A tryptophan on one of the target's helices marks this site, with a phenylalanine one turn away and the edge of a β-sheet alongside. The target is an AAA family ATPase from Cyanophyceae, possibly a single domain of it, and the design is a 73-residue minibinder. All structures here are computed, and every verdict on binding comes from prediction rather than measurement.

Target sequence: MSTAPDVSLWLLIGLPGSGKSTWARHFLQTAPAIAYISTDQIRGELFGNEATQGPWPQVWGQGTYQMREAVRQSQEGELHGALYDATNVRRRDRRRVMQTAQSLGFTRLLAVWFDVPLGICLQRNQGRSRQVPPAVIATMSRQLAGAPPQPEEGFAAIYRLS

Starting binder: QSFNDLSGMEQLVLASLTRYAIEQLKKEVPDDGEIEARIDLYKDENHLIYTILIKKDGRDITTELSVRNADDQ

Predicted complex (target, then binder):
């Protein structure tokens, strides 16, 4: 009897302007059958604006629902896990996502860490039609520098681009 | 755990990140002049490190793609 394959969750980690979502969009074109769970897309769907400060419990609830559906579809052979797209710069935020994902049935957690210098992220953010305030990006940079992703958080592997 | 044991999806993510890194470096290189590029690979039981280097006009532009597996022993 063969063992069941892992159901993998890929946590993206990176600042606004790091290229995280650009990479994800391109990857999804070439890697079919993976769920894409984006907090920005959830805000857009729920509130009509990806930058809207809608209540976090509703965003989290929809994200949790999508994670549960990704597990079910992966167990049925229709998907090969999920890609979770949020900045994930705080260790507390990563822990919450990872603990919930494990409780829902994800068996392998991996990080994709876009370790891009703050200056580059700020430059790329300036060229966007919808901008995150630079002070917010700088705060996120300090948060991530103080809490770099580590395997001890529960990652089976950390993919780091710097 | 060995990188020869990567799942199909993990292999696709690695390849995709590698292509992405190369494309980002190309954007930082002006279109004129000669470009030298090389990729150095380091690999052991728990690490895979691609150092991608582009040399142009005496300047070095590098990026690093690394994969670190958890030690579950």
């Amino acid at each position: 009897m063969s063992t069941a394959p892992d159901v993998s969750l890929w946590l993206l980690i990176g600042l606004p302007g790091s290229g995280k979502s650009t990479w994800a969009r391109h990857f999804l074109q070439t890697a079919p059958a993976i769920a894409y769970i984006s907090t920005d897309q959830i805000r857009g769907e729920l509130f009509g604006n990806e930058a809207t400060q809608g209540p976090w419990p509703q965003v989290w609830g929809q994200g949790t629902y999508q994670m549960r559906e990704a597990v079910r579809q992966s167990q049925e052979g229709e998907l090969h896990g999920a890609l979770y797209d949020a900045t994930n710069v705080r260790r507390r935020d990563r822990r919450r996502v990872m603990q919930t994902a494990q409780s829902l049935g994800f068996t392998r957690l991996l990080a994709v860490w876009f370790d891009v210098p703050l200056g580059i992220c700020l430059q790329r953010n300036q060229g966007r039609s919808r901008q995150v305030p630079p002070a917010v990006i700088a705060t996120m940079s300090r948060q991530l520098a103080g809490a770099p992703p580590q395997p001890e958080e529960g990652f089976a592997a950390i993919y780091r681009l710097s | 755990q060995s990188f020869n044991d990567l799942s199909g999806m993990e292999q696709l993510v690695l390849a995709s990140l590698t292509r992405y890194a190369i494309e980002q470096l190309k954007k930082e290189v002006p279109d004129d002049g000669e470009i030298e590029a090389r990729i150095d690979l380091y690999k052991d039981e728990n690490h895979l490190i691609y150092t991608i280097l582009i040399k142009k006009d005496g300047r070095d532009i590098t990026t690093e793609l690394s994969v670190r597996n958890a030690d579950d022993q």

At the start, the binder's first helix lays Val13, Ser16, Leu17 and Tyr20 around target Trp23. Its third strand pairs with the target's sheet edge at Ile158, Arg160 and Ser162. Every substitution is in the binder, and each variant is built on and compared with the running best.

Changing valine 13 to alanine and arginine 68 to serine is predicted to be harmful. On the helix, Ala13 still touches target Trp10 and Phe27 but no longer reaches Trp23 or Tyr159. On the strand, Ser68 keeps its backbone hydrogen bond to target Ile158 but loses the packing against Pro151. Either shortened side chain could be responsible.

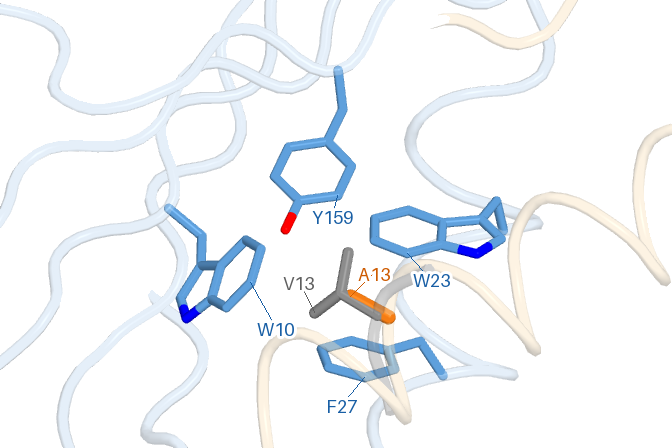
Valine 13 to alanine beside target Trp10, Trp23, Phe27 and Tyr159, with the old side chain gray, the new one orange and the target's residues blue. In every panel, a dashed line is a polar contact in that particular model; the text follows the consensus of the predictions, so the two can differ.

With leucine 65 to tyrosine and valine 67 to glutamine, both in the third strand, predicted affinity decreases. Neither new residue holds a steady target contact, whereas Val67 packed against target Tyr159. The binder shifts and loses its hydrogen bonds to target Ser162, suggesting that these more polar side chains seat the strand poorly.

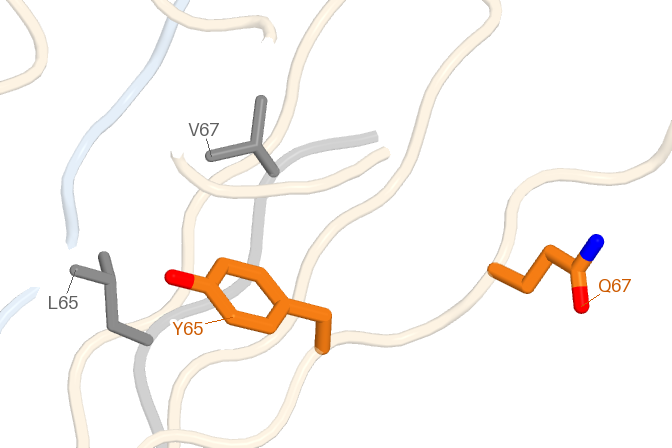
Leucine 65 to tyrosine and valine 67 to glutamine, with the old binder laid onto the new pose and no target residue close enough to draw.

A variant combining valine 13 to isoleucine, glutamate 45 to alanine and threonine 63 to isoleucine is predicted to be beneficial. Ile13 keeps the same four aromatic partners, and loop position 45 stays off the interface. Ile63 trades a hydrogen bond to target Ser162 for hydrophobic packing on Leu161. The strand slides by two residues, and binder Glu28 gains a salt bridge to target Arg124. No single substitution can take the credit, and all three enter the running best.

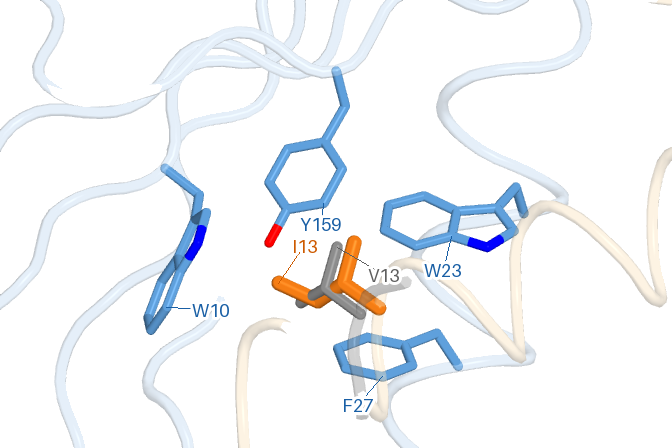
Valine 13 to isoleucine among target Trp10, Trp23, Phe27 and Tyr159.

Together, leucine 17 to alanine, leucine 65 to arginine and serine 66 to glutamate are predicted to destabilize the complex severely. The model cannot place this binder reliably, so its new contacts are unknown. Leu17 had packed against target Trp23, Val112, Phe114 and Tyr159, and Leu65 against Tyr159. Emptying that hydrophobic patch while bringing charges beside it is a plausible cause.

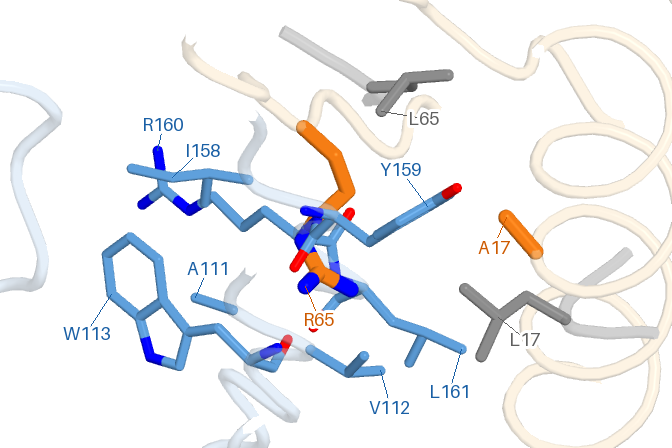
Leucine 17 to alanine and leucine 65 to arginine, laid onto the earlier pose near target Val112, Ile158, Tyr159 and Leu161.

Serine 16 to lysine, leucine 65 to histidine and arginine 68 to asparagine are jointly predicted to be deleterious. Lys16 still packs on target Trp23 and Phe27 and adds a hydrogen bond to Thr30, while His65 stays on target Tyr159. The clearest loss is at binder position 68, where asparagine gives up arginine's packing and hydrogen bond with target Pro151. More polar side chains against the aromatics may also contribute.

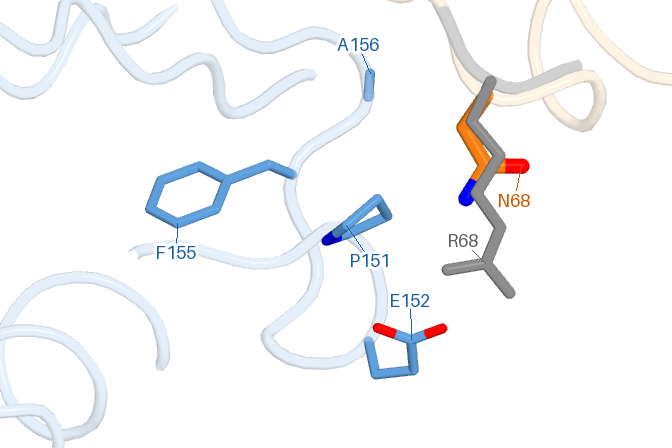
Arginine 68 to asparagine near target Pro151, Glu152, Phe155 and Ala156.

Predicted affinity increases with isoleucine 13 to valine and aspartate 44 to lysine. Valine touches the same four target aromatics, and loop position 44 has no steady contact before or after. Elsewhere, binder Met9 gains target His80 and binder His47 gains target Pro151, but the contacts offer no clear explanation. Both substitutions are carried into the running best.

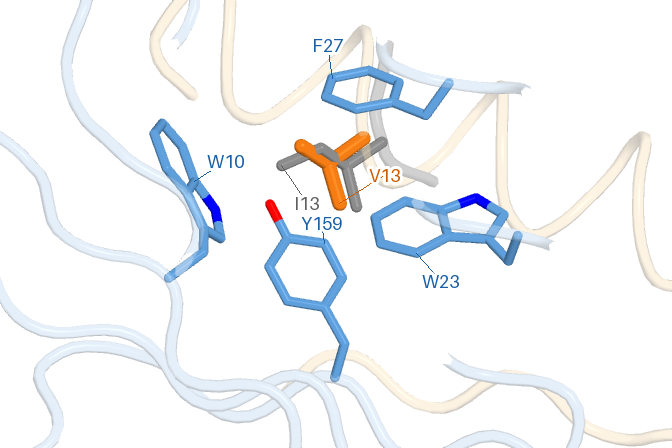
Isoleucine 13 to valine, facing target Trp10, Trp23, Phe27 and Tyr159.

The combination of leucine 12 to alanine, isoleucine 61 to leucine and leucine 65 to alanine is predicted to be neutral. Ala12 packs on target Phe27, which leucine only grazed, and Ala65 still reaches target Tyr159. Leu61 largely withdraws from target Leu161. Bulk at binder positions 12 and 65 seems dispensable in this setting, and the running best is unchanged.

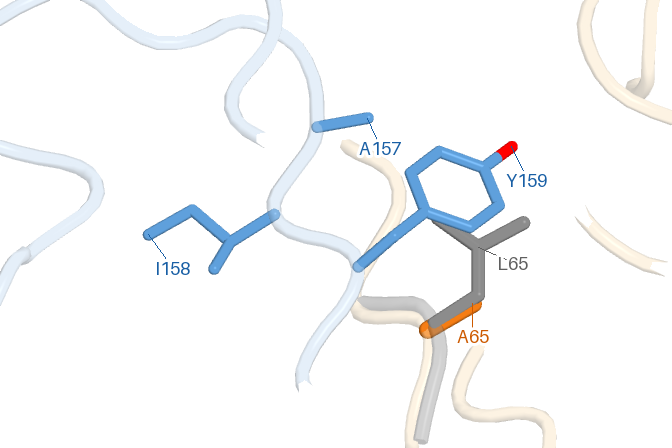
Leucine 65 to alanine beside target Ala157, Ile158 and Tyr159.

Pairing valine 13 to isoleucine with glutamate 23 to methionine is predicted to destabilize the complex. Ile13 retains all of valine's partners, and position 23 of the binder's helix makes no steady contact with either side chain. Binder Met9 loses target His80, but little else accounts for the decline.

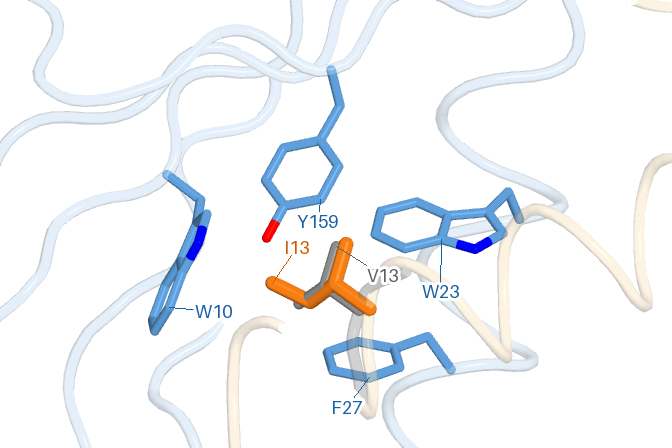
Valine 13 to isoleucine, with target Trp10, Trp23, Phe27 and Tyr159 around it.

Glutamate 10 to aspartate, valine 29 to isoleucine and isoleucine 63 to threonine are predicted to be very harmful as a set. Asp10 preserves the salt bridge to target Arg108, though it loses Leu110, and loop position 29 remains out of contact. Thr63 leaves target Leu161 to hydrogen-bond with the Ser162 backbone. The binder shifts, its strand returns toward the starting alignment, and binder Glu28 loses target Arg124. A hydrophobic residue at position 63 may help hold the favored alignment.

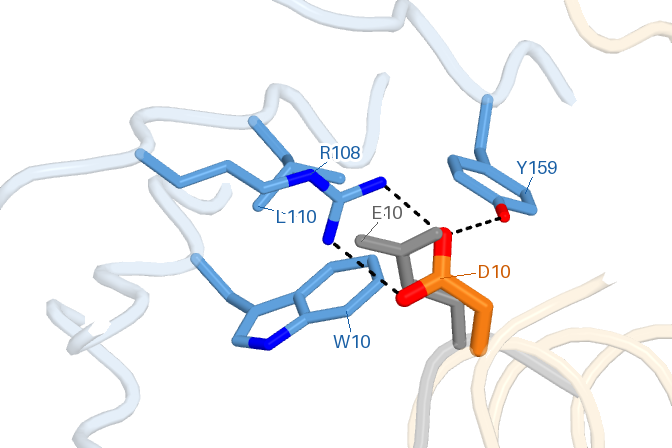
Glutamate 10 to aspartate near target Trp10, Arg108, Leu110 and Tyr159.

For valine 13 to threonine, glutamine 24 to aspartate and glutamate 64 to methionine, predicted affinity falls. Thr13 hydrogen-bonds to target Trp10 but loses Phe27. Asp24 turns a hydrogen bond with target Arg124 into a salt bridge, and Met64 keeps the backbone pairing with target Arg160. Threonine is close to valine in shape, so the cost may lie in placing a hydroxyl among aromatic rings.

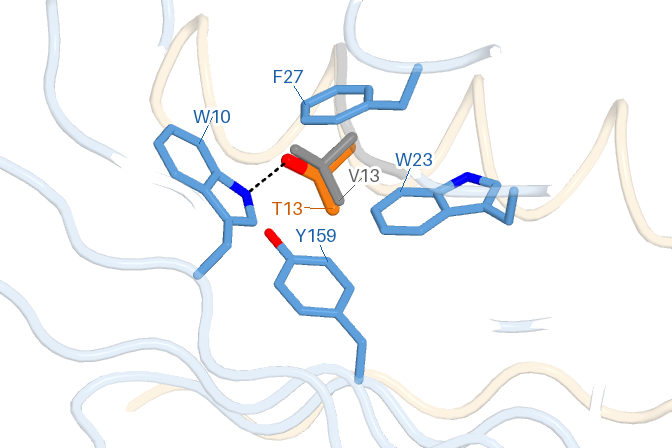
Valine 13 to threonine amid target Trp10, Trp23, Phe27 and Tyr159.

The variant with histidine 47 to isoleucine, isoleucine 63 to serine and serine 66 to threonine is predicted to be strongly deleterious. Ile47, on the second strand, loses target Pro151, and Ser63 exchanges packing on target Leu161 for a hydrogen bond to Ser162. Thr66 pairs with target Arg160 instead of Ile158, so the strand has slipped back. This echoes the threonine 63 variant, although neither isolates that position.

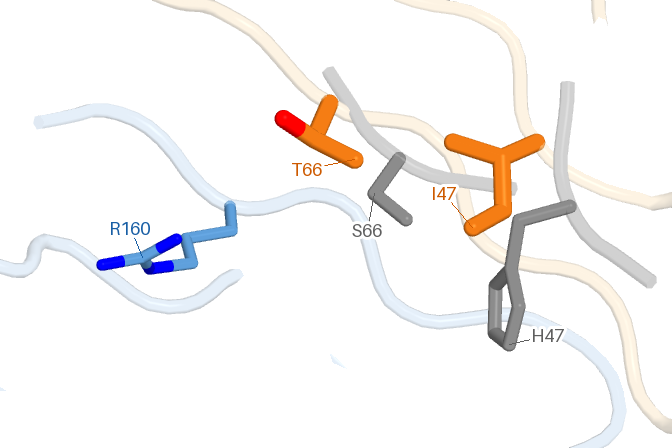
Serine 66 to threonine and histidine 47 to isoleucine, with target Arg160 and the old binder laid onto the new pose.

Predicted affinity drops sharply with valine 13 to alanine, serine 16 to glycine and leucine 65 to isoleucine. Ala13 loses target Tyr159, although Ile65 keeps it. Gly16 gives up the hydrogen bond to target Trp23 and the packing on Phe27, and scarcely meets Trp23 at all. The aromatic surface is probably left underfilled, and glycine may also loosen the helix.

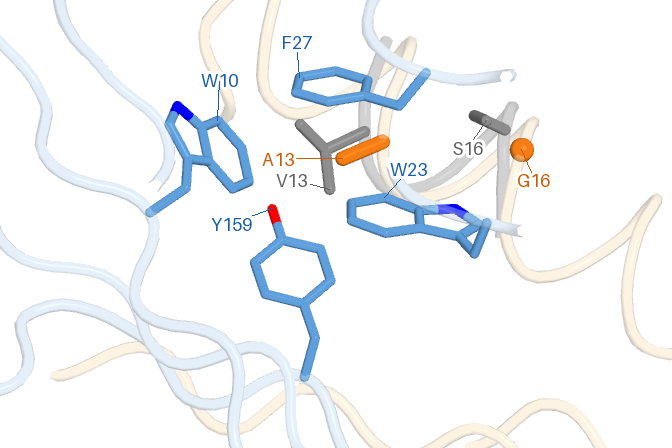
Valine 13 to alanine and serine 16 to glycine opposite target Trp10, Trp23, Phe27 and Tyr159.

Introducing leucine 17 to tyrosine, leucine 65 to valine and arginine 68 to glutamine is predicted to destabilize the complex greatly. Tyr17 keeps target Trp23 and reaches Leu161, but loses Val112, Phe114 and Tyr159. Val65 moves from target Tyr159 to Leu161, and Gln68 pairs with target Ile158 instead of Ala156. Binder Gln24 and Glu28 both release target Arg124. Tyrosine may be too large and rigid for the space leucine fills.

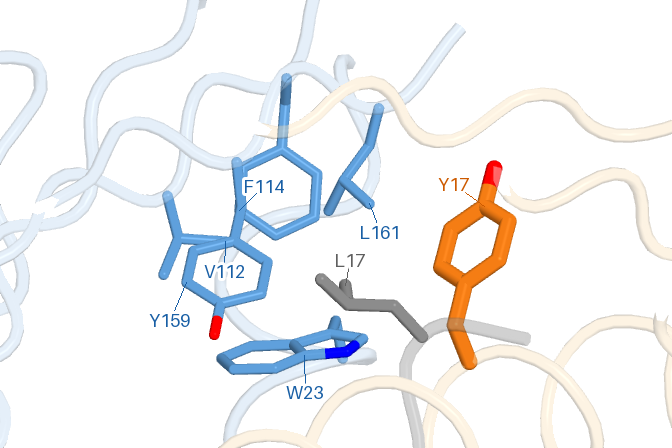
Leucine 17 to tyrosine near target Trp23, Val112, Phe114, Tyr159 and Leu161.

Tyrosine 20 to serine, with leucine 65 to isoleucine, is predicted to be harmful. The tyrosine ring covered target Trp23, Phe114 and Leu161, whereas serine only brushes Trp23. Binder Gln24 also loses its hydrogen bond to target Arg124. Since Ile65 still packs on target Tyr159, the missing ring is the likelier cause.

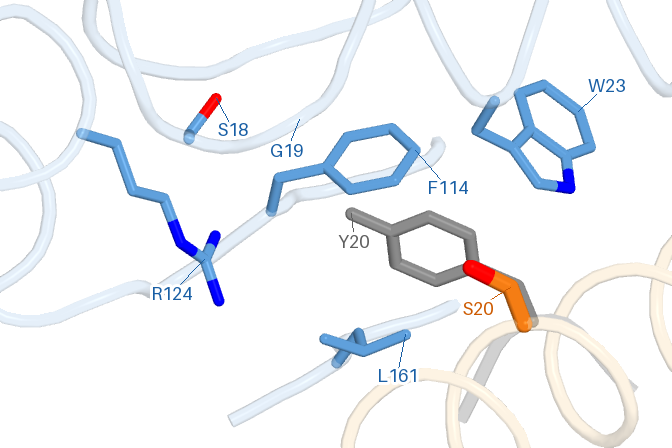
Tyrosine 20 to serine near target Trp23, Phe114, Arg124 and Leu161.

Changing arginine 19 to serine and serine 66 to leucine is predicted to be harmless, with no clear gain. Helix position 19 has no steady contact either way. Leu66 adds packing on target Pro151 and keeps the hydrogen bond to Ile158, a backbone interaction that many side chains can support. The running best stays as it is.

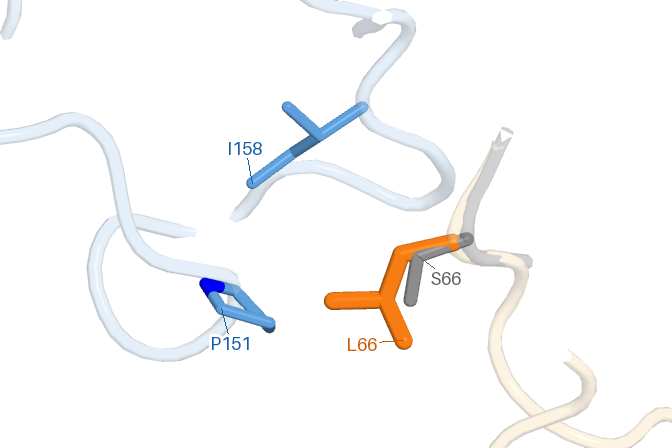
Serine 66 to leucine beside target Pro151 and Ile158.

Valine 13 to isoleucine, glutamate 34 to serine and histidine 47 to asparagine together are predicted to stabilize the complex. Ile13 keeps its aromatic partners, Ser34 remains out of contact, and Asn47 loses target Pro151. The larger change is a shift in pose that brings the binder's first strand onto the sheet edge. Binder Arg38 and Asp40 pair with the backbone of target Ser162 and Arg160, and binder Ile39 packs on target Leu161. This pairing may explain the gain, though its trigger is unclear. All three substitutions join the running best.

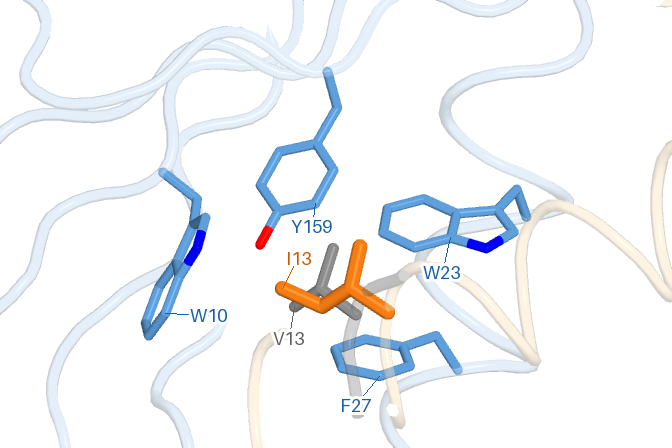
Valine 13 to isoleucine against target Trp10, Trp23, Phe27 and Tyr159.

With leucine 14 to isoleucine, serine 16 to tryptophan and tyrosine 20 to glutamine, predicted affinity is about unchanged. Ile14 stays on target Tyr159. Gln20 keeps target Trp23 and hydrogen-bonds to nearby backbone, but loses Phe114, Leu161 and Arg124. Trp16 gives up serine's hydrogen bond to target Trp23 while extending the packing to His26 and Thr30. Gains and losses may cancel, and the substitutions are not kept.

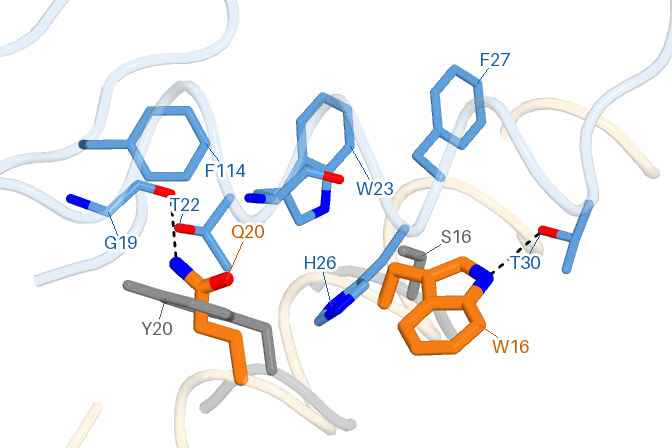
Tyrosine 20 to glutamine and serine 16 to tryptophan near target Gly19, Trp23, His26, Phe27, Thr30 and Phe114.

The best design overall is the variant that introduced Ser34 and Asn47, with Ile13, Lys44, Ala45 and Ile63 as its other differences from the start. Its modelled interface is confident, and its predicted binding is far better than the starting binder's.

Final binder: QSFNDLSGMEQLILASLTRYAIEQLKKEVPDDGSIEARIDLYKKANNLIYTILIKKDGRDITIELSVRNADDQ

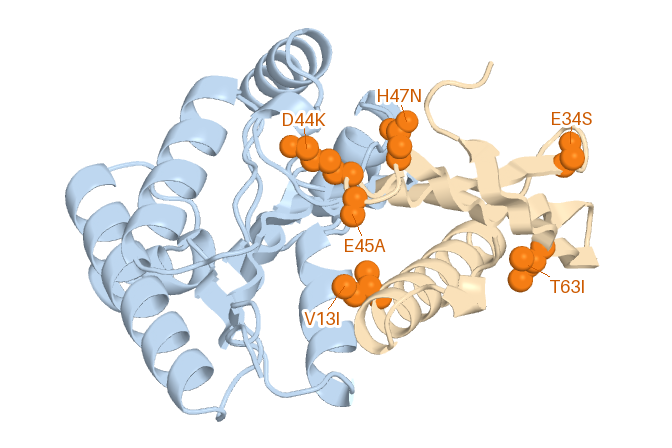
The whole final complex, with the target pale blue, the binder pale orange and the side chains that differ from the start as orange spheres.

The predictions favor a helix that fills the aromatic surface formed by target Trp10, Trp23, Phe27, Phe114 and Tyr159. Binder position 13 suits valine or isoleucine, with no consistent preference between them, and position 17 suits leucine. Ser16 and Tyr20 work well around target Trp23, though tryptophan and glutamine are tolerated there together. At the margins, binder Glu10 meets target Arg108 and binder Gln24 meets target Arg124.

They also favor a strand paired with the backbone of target Ile158, Arg160 and Ser162, with hydrophobic side chains over Leu161 and Tyr159. Binder residues 38 to 42 supply this in the final design, with Ile39 and Leu41 doing that packing, Tyr42 covering target Pro151, and Lys44 extending the pairing to target Ala156.

The substitutions to avoid, all seen only in combinations, are alanine or threonine at binder position 13, glycine or lysine at 16, alanine or tyrosine at 17, and serine at 20. The predictions also disfavor trading hydrophobic packing on target Leu161 for a small polar side chain, even one that makes a hydrogen bond.